Designing a nanobody against a nuclear transport factor 2 family protein

The target is a nuclear transport factor 2 family protein from Rhodobacterales: MNAPTDLINAVETYLDGIHECSVDKLNTVFHPASSLFDSDNGTVFVEPIESFLQDVSTRVSPASVGQAREAEILMIDYLSPINATVKIRIRAHKNVFVDHLAFVKGEAGWQIVAKIWHLERLVDDVADLSAA

The starting nanobody, numbered sequentially along its chain, is: QVQLQESGGGLVQPGGSLRLSCAASGRDVYKTTASWFRQAPGKEREFVATAGGFGGKPFYADSVQGRFTVSRDNAKNTVYLQMNSLKPEDTAVYYCAIKRGGVLSKKYDYWGQGTQVTVSS

Predicted complex (target, then binder):
């Protein structure tokens, strides 16, 4: 499946991919050489996309437990017609995350080449949906 | 400096229950895969259960399936092991361990000091 040729559609596919824990959708919008980056106790932590997709495949998705998708695009910052940074917020179970997604448009469409992320807050719910 | 502290062990009769806790400091548990291991005297350390991060499905050793339940509380930075229907063969020192790799990675970065569980009449 080719990546979306419209940036907003690529972002929406990412948001659905996270909400559904869909390896197929996420694989569509992530570049194969992409990674997720974080810092842990002063050390930069790099997670290649293949490792992230394996984790996603083991998760109970928010969608599967009846949670509505709660997500929004906070910012789109084009550097040129072919590259942009997009900031999003998305809830997964009790967790509210914010991401910066670095997108590049190639012949196959818009793809994420890097993701950085942060747990913005935890929300209380009637039930704990973070575990299966 | 990451530290893991297990608690909740003790002496219990066969058929009883215990809840172990693993409190983490210096690293956020929500970013990790956390697992429980146990070691009986004279035996090799063996896997018990895994609590994956971000809604990951738990995974259990065959010997504890249906009797033990893992869970986590990210706000308290703590992982739990609920042990029900305990048997004498569950007697061991129980350790928690965490890693930042995926569930299938077998390399754990940090380990706790352990808590003794004794199942005896």
């Amino acid at each position: 499946m080719n990546a979306p040729t419209d940036l907003i559609n690529a972002v929406e596919t990412y948001l659905d991919g996270i909400h559904e824990c869909s390896v197929d959708k996420l694989n569509t919008v992530f570049h194969p050489a992409s990674s997720l980056f974080d810092s842990d106790n002063g050390t930069v932590f790099v997670e290649p996309i293949e490792s992230f997709l394996q984790d996603v495949s083991t998760r109970v998705s928010p969608a599967s437990v009846g949670q509505a998708r709660e997500a929004e695009i906070l910012m789109i910052d084009y550097l040129s017609p072919i590259n942009a940074t997009v900031k999003i917020r998305i809830r997964a179970h009790k967790n509210v995350f914010v991401d910066h997604l670095a997108f590049v448009k190639g012949e196959a469409g818009w793809q994420i080449v890097a993701k950085i992320w942060h747990l913005e807050r935890l929300v209380d719910d009637v039930a704990d949906l973070s575990a299966a | 400096q990451v530290q893991l502290q297990e608690s909740g062990g003790g002496l219990v009769q066969p058929g009883g229950s215990l809840r172990l806790s693993c409190a983490a400091s210096g690293r956020d548990v929500y970013k990790t895969t956390a697992s429980w291991f146990r070691q009986a005297p004279g035996k090799e350390r063996e896997f018990v259960a895994t609590a994956g991060g971000f809604g990951g499905k738990p995974f259990y050793a065959d010997s504890v399936q249906g009797r033990f339940t893992v869970s986590r509380d990210n706000a308290k930075n703590t992982v739990y092991l609920q042990m029900n229907s305990l048997k004498p063969e569950d007697t061991a020192v129980y350790y928690c361990a965490i890693k930042r790799g995926g569930v299938l990675s077998k390399k754990y970065d940090y380990w706790g000091q352990g808590t003794q569980v004794t199942v005896s009449s």

All structures and binding outcomes here are computed predictions, with no affinity measurements behind them.

What does leucine in place of the binder's Gly101, in CDR3, do? Predicted binding is reduced. Glycine only grazes target Phe45, and the variant has no reliable pose, so the contacts leave the loss unexplained.

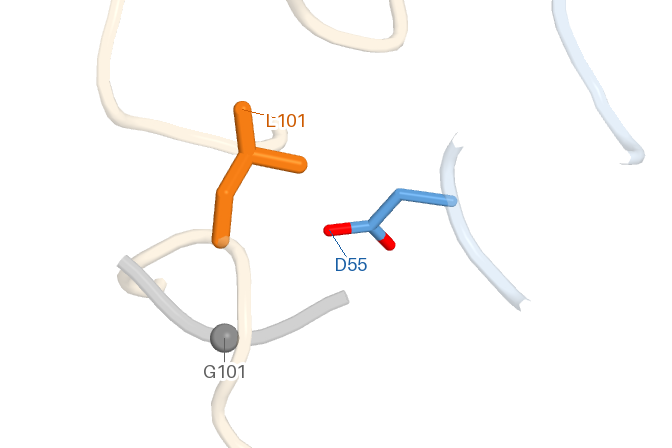
Leucine (orange) replaces binder Gly101 (gray), shown with target Asp55 (blue). These views use one predicted model apiece and draw its polar contacts as dashes; the text follows the consensus of the predictions, so the two can differ.

What about isoleucine in place of Gly55 in CDR2, with tyrosine in place of Leu104 in CDR3? This scores far below the start. Gly55 makes a backbone hydrogen bond with target Val60, and Leu104 brushes target Gln54. The larger replacements may fit badly, but their placement is uncertain.

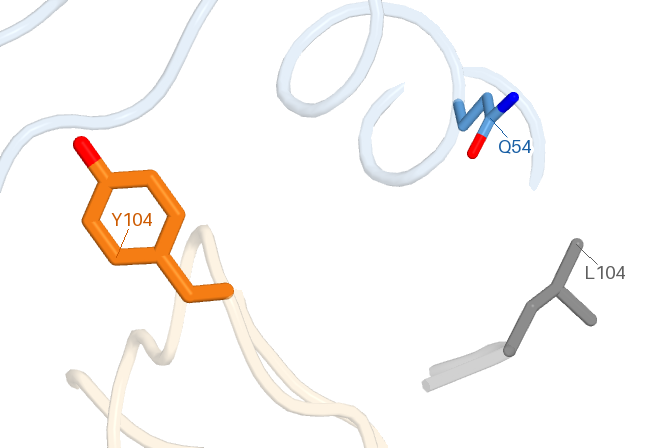
Tyrosine replaces Leu104, overlaid on the earlier pose with target Gln54.

How does tyrosine in place of Phe54, in CDR2, fare? It makes a poorer predicted binder. Phenylalanine rests against target Arg59, Phe97 and Trp117. An added hydroxyl may not suit this largely aromatic patch, though no dependable pose confirms that.

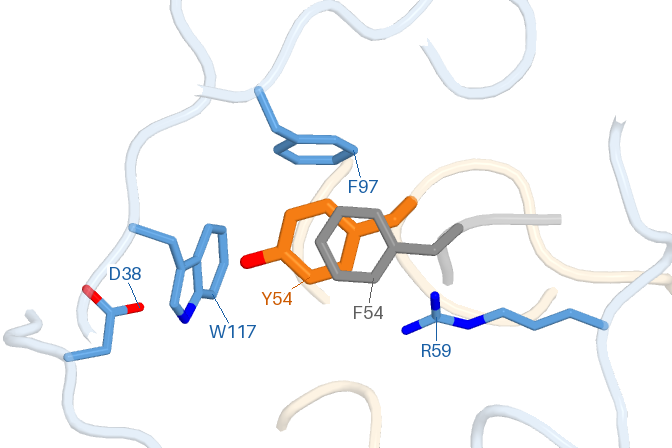
Tyrosine replaces Phe54, shown with target Asp38, Arg59, Phe97 and Trp117.

What happens with glutamate in place of both Gly55 and CDR3's Gly102? Predicted binding is greatly reduced, and the pose is uncertain. Gly102 lies by target Ser51 and Asp55, where another acid could be repelled, but disturbing Gly55's bond to target Val60 could matter as much.

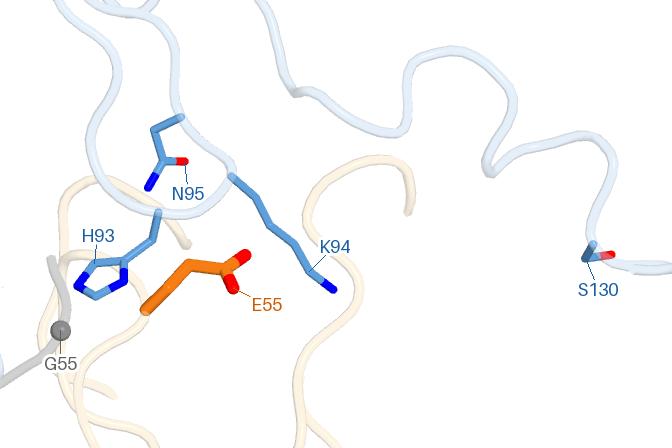
Glutamate replaces Gly55, shown with target His93, Lys94, Asn95 and Ser130.

What of lysine in place of Arg27 in CDR1, with phenylalanine in place of Gly56 in CDR2? The pair scores below the start. Arg27 forms a salt bridge with target Asp40, while Gly56 skims target Thr58 and Arg59. Lysine keeps the charge and phenylalanine adds bulk, but the variant cannot be placed reliably and neither mutation can be singled out.

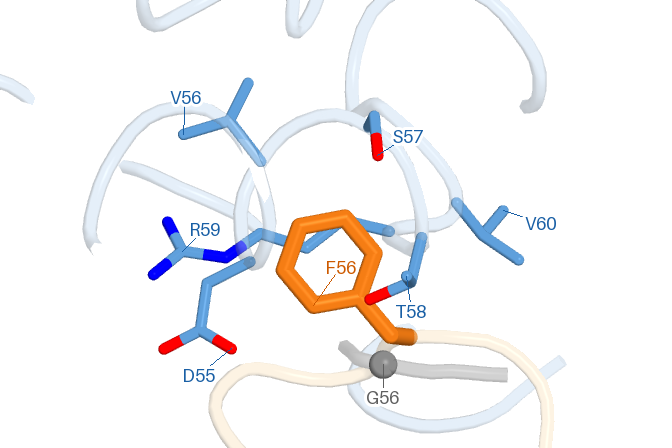
Phenylalanine replaces Gly56, overlaid on the earlier pose with target Asp55 through Val60.

What follows from valine in place of Lys31, in CDR1? Predicted binding is reduced. Lysine pairs with target Asp38 and leans on target Trp117. The new pose is unresolved, but short, uncharged valine cannot supply that salt bridge.

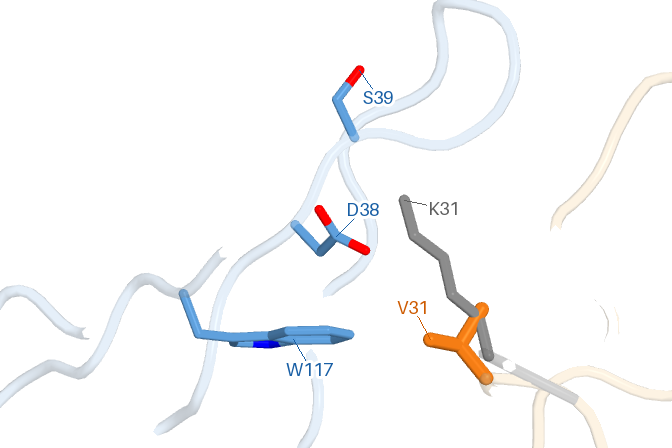
Valine replaces Lys31, overlaid on the earlier pose with target Asp38, Ser39 and Trp117.

How about methionine in place of Arg27? This is a better predicted binder and becomes the best design so far. Methionine still lies against target Asp40 but gives up the salt bridge. That bridge appears dispensable, although the contacts do not explain the gain.

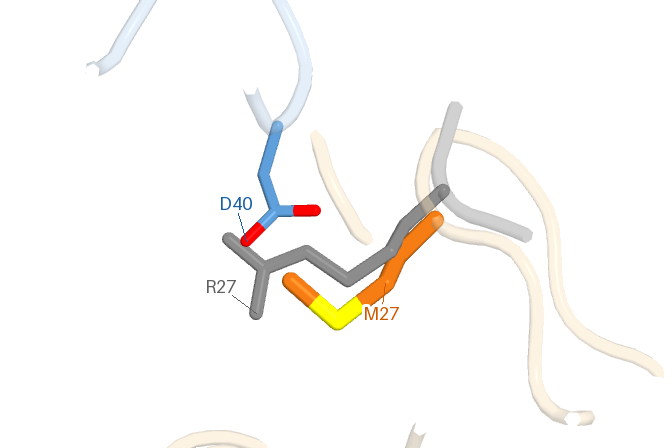
Methionine replaces Arg27, shown with target Asp40.

What comes of arginine in place of Gly55, leucine in place of Gly102 and isoleucine in place of Val103? Predicted binding is sharply reduced, with no trustworthy pose. The original residues hydrogen bond through their backbones to target Val60, Ser51 and Asp55, respectively. Larger side chains may obstruct such close approaches.

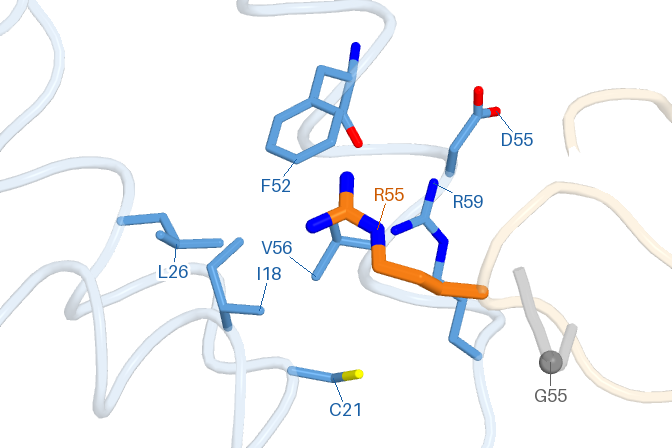
Arginine replaces Gly55, overlaid on the earlier pose with target Ile18, Cys21, Leu26, Phe52, Asp55, Val56 and Arg59.

What about asparagine in place of CDR1's Gly26, with arginine in place of Gly53 and tyrosine in place of Pro58 in CDR2? Predicted binding is greatly improved, and all three are carried forward. Where glycine hardly reached the target, Arg53 forms salt bridges with its Glu47 and Asp55, despite the like charge of target Arg59 nearby. Asn26 and Tyr58 only graze target Asn41 and Asp128. The pose shifts, moving Met27 onto target Phe45 and letting binder Tyr30 hydrogen bond to target Asn95. The new bridges are a plausible cause, though no mutation is tested alone.

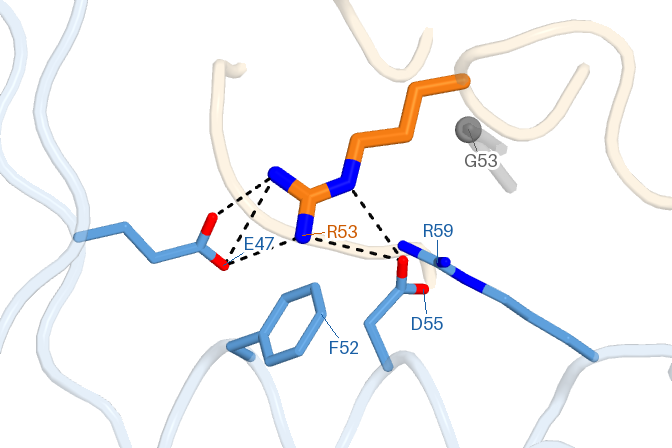
Arginine replaces Gly53, shown with target Glu47, Phe52, Asp55 and Arg59.

How do leucine in place of Tyr30, valine in place of CDR2's Phe59 and phenylalanine in place of CDR3's Arg100 fare? They score far below the best design so far. Leu30 still meets target Leu119 but loses the target's Asn95 and Leu122. Phe100 retains contact with target Phe45 without arginine's bridge to target Asp38. Position 59 makes no lasting contact either way, so the other losses seem likelier causes.

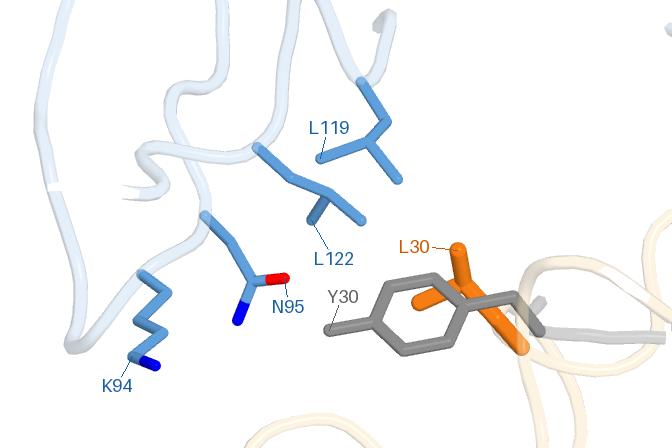
Leucine replaces Tyr30, shown with target Lys94, Asn95, Leu119 and Leu122.

What does glutamate in place of Arg100 do alone? It makes a much poorer predicted binder, with no reliable pose. Arginine rests on target Phe45 and pairs with target Asp38, so reversing the charge probably turns attraction into repulsion.

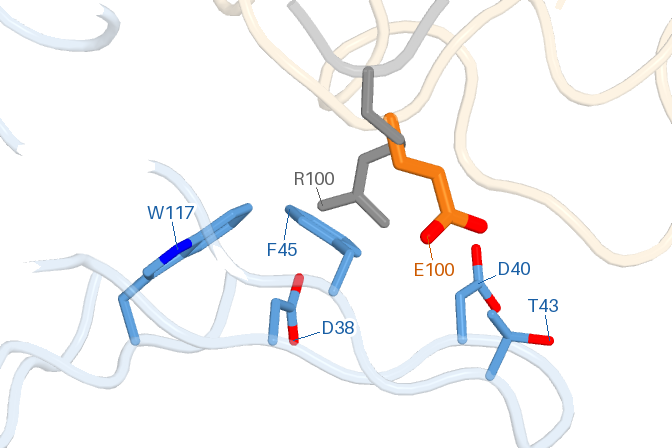
Glutamate replaces Arg100, shown with target Asp38, Asp40, Thr43, Phe45 and Trp117.

What of glutamate in place of CDR1's Asp28, asparagine in place of Arg53 and phenylalanine in place of Tyr58? Predicted binding is greatly reduced. Neutral Asn53 loses the bridges to target Glu47 and Asp55, position 28 loses its backbone hydrogen bond to target Asp40, and Phe58 makes no steady contact. The pose also shifts, so the blame may be shared.

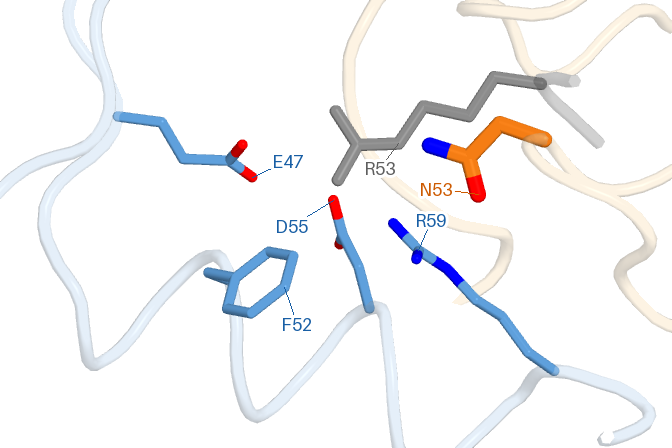
Asparagine replaces Arg53, shown with target Glu47, Phe52, Asp55 and Arg59.

How about glutamate in place of Phe54? It scores below the best design so far. In a shifted pose, glutamate gains a salt bridge with target Arg59 and still touches target Phe97, but loses the target's Trp117 and the backbone bond to its Asn95. The charge pair apparently cannot make up for the ring's fit.

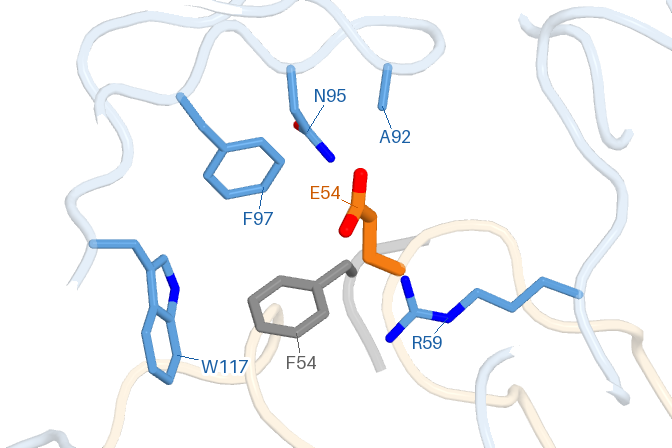
Glutamate replaces Phe54, shown with target Arg59, Ala92, Asn95, Phe97 and Trp117.

What happens with tyrosine in place of Arg53 and asparagine in place of Phe54? The result is a far poorer predicted binder. Tyr53 trades arginine's salt bridges for a hydrogen bond to target Asp55. Asn54 reaches target Asn95 and Phe97 but not Trp117, and the pose moves. Lost charge and lost aromatic packing may both contribute.

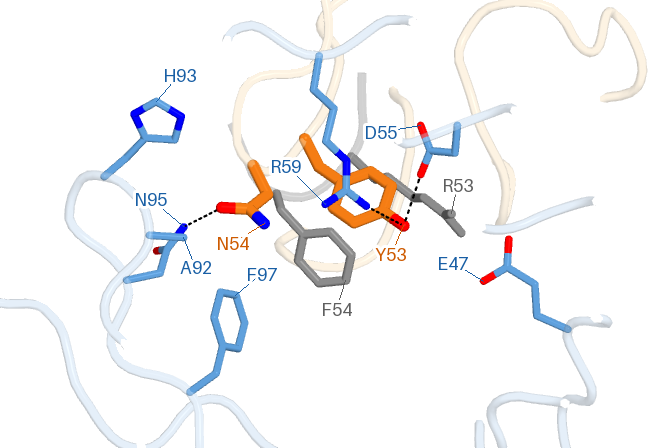
Tyrosine replaces Arg53 and asparagine replaces Phe54, shown with target Glu47, Asp55, Arg59, Ala92, His93, Asn95 and Phe97.

What about arginine in place of Asn26, alanine in place of Gly102 and glutamate in place of CDR3's Ser105? Predicted binding is reduced. Positions 26 and 105 remain marginal contacts. Ala102 settles against target Gln54 and Asp55, but binder Val103 and Leu104 lose their packing against target Thr58 and Gln54. Even a methyl group may unseat this loop.

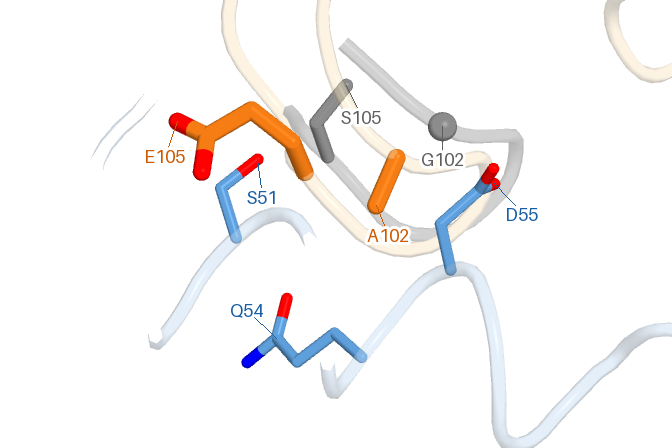
Alanine replaces Gly102 and glutamate replaces Ser105, shown with target Ser51, Gln54 and Asp55.

How do phenylalanine in place of Tyr30 and tyrosine in place of CDR2's Lys57 fare? They score far below the best design so far. Phe30 preserves the packing but lacks a hydroxyl, and the hydrogen bond to target Asn95 disappears. Tyr57 leaves target Val60 for the target's Asp55, Thr58 and Arg59. Either mutation could be responsible.

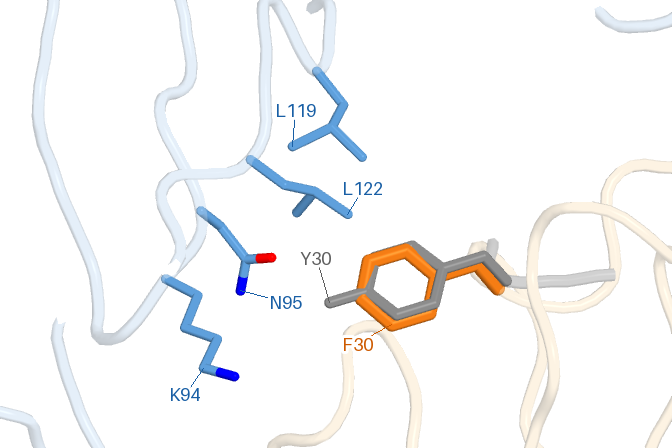
Phenylalanine replaces Tyr30, shown with target Lys94, Asn95, Leu119 and Leu122.

What comes of histidine in place of Tyr58, asparagine in place of Gly101 and isoleucine in place of Gly102? This is a poorer predicted binder. His58 gains a hydrogen bond to target Ser130, and both new CDR3 residues bond to target Ser51. Yet binder Val103 and Leu104 again lose their hold on target Thr58 and Gln54, which may outweigh those gains.

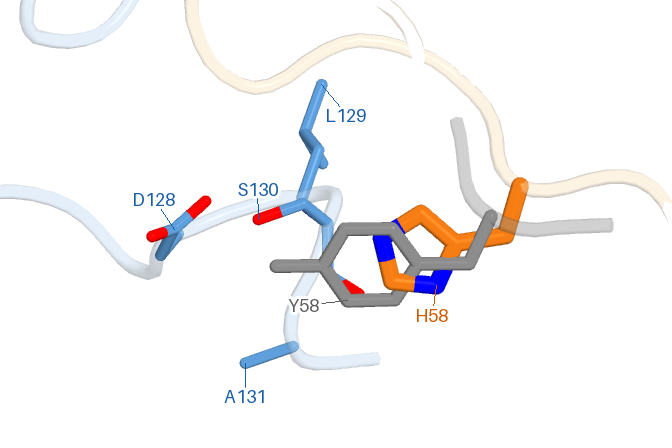
Histidine replaces Tyr58, shown with target Asp128, Leu129, Ser130 and Ala131.

What of arginine in place of Gly101 and glutamate in place of Lys107, both in CDR3? Predicted binding is improved, and both are kept. Where glycine had no lasting contact, Arg101 hydrogen bonds to the backbone of target Val46 and lies against target Glu47, an acid that should suit it. Position 107 stays off the interface, so arginine is the likelier contributor, though it is not tested alone.

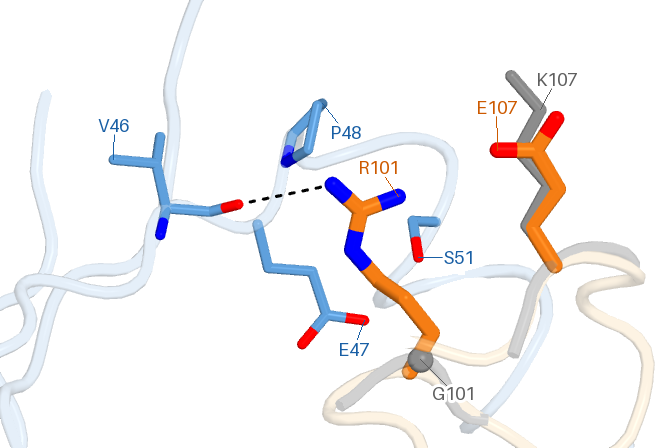
Arginine replaces Gly101 and glutamate replaces Lys107, shown with target Val46, Glu47, Pro48 and Ser51.

The best design overall carries Asn26, Met27, Arg53, Tyr58, Arg101 and Glu107. It has a confidently modelled interface and is a far better predicted binder than the start: QVQLQESGGGLVQPGGSLRLSCAASNMDVYKTTASWFRQAPGKEREFVATAGRFGGKYFYADSVQGRFTVSRDNAKNTVYLQMNSLKPEDTAVYYCAIKRRGVLSKEYDYWGQGTQVTVSS

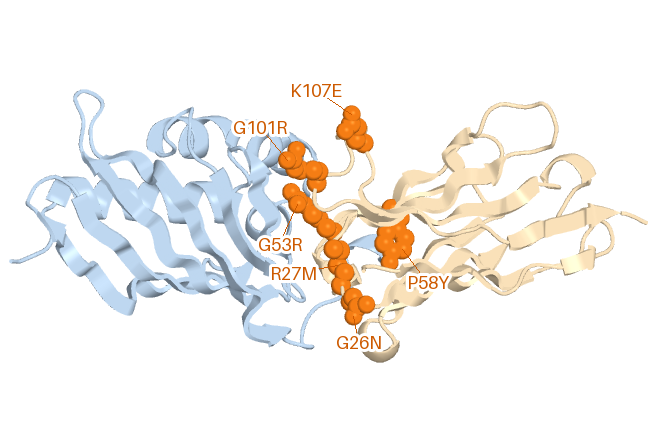
The final complex shows the target in pale blue, the binder in pale orange and side chains that differ from the start as orange spheres.

The predictions favor long, positive side chains facing this target's acids: binder Lys31 and Arg100 at target Asp38, Arg53 at target Glu47 and Asp55, and Arg101 beside target Glu47. Charge is not needed everywhere, since methionine outscores arginine at binder position 27. They also favor Phe54 against target Phe97 and Trp117, and probably Tyr30, which bonds to target Asn95 while resting on the target's Leu119 and Leu122.

They argue against removing the charge at binder positions 31, 53 and 100, or adding polarity at 54. Gly55 and Gly102 seem best left alone, although both were only mutated alongside other residues. New contacts at 102 appear not to pay when the nonpolar Val103 and Leu104 lose their seat on the target helix bearing Gln54 and Thr58.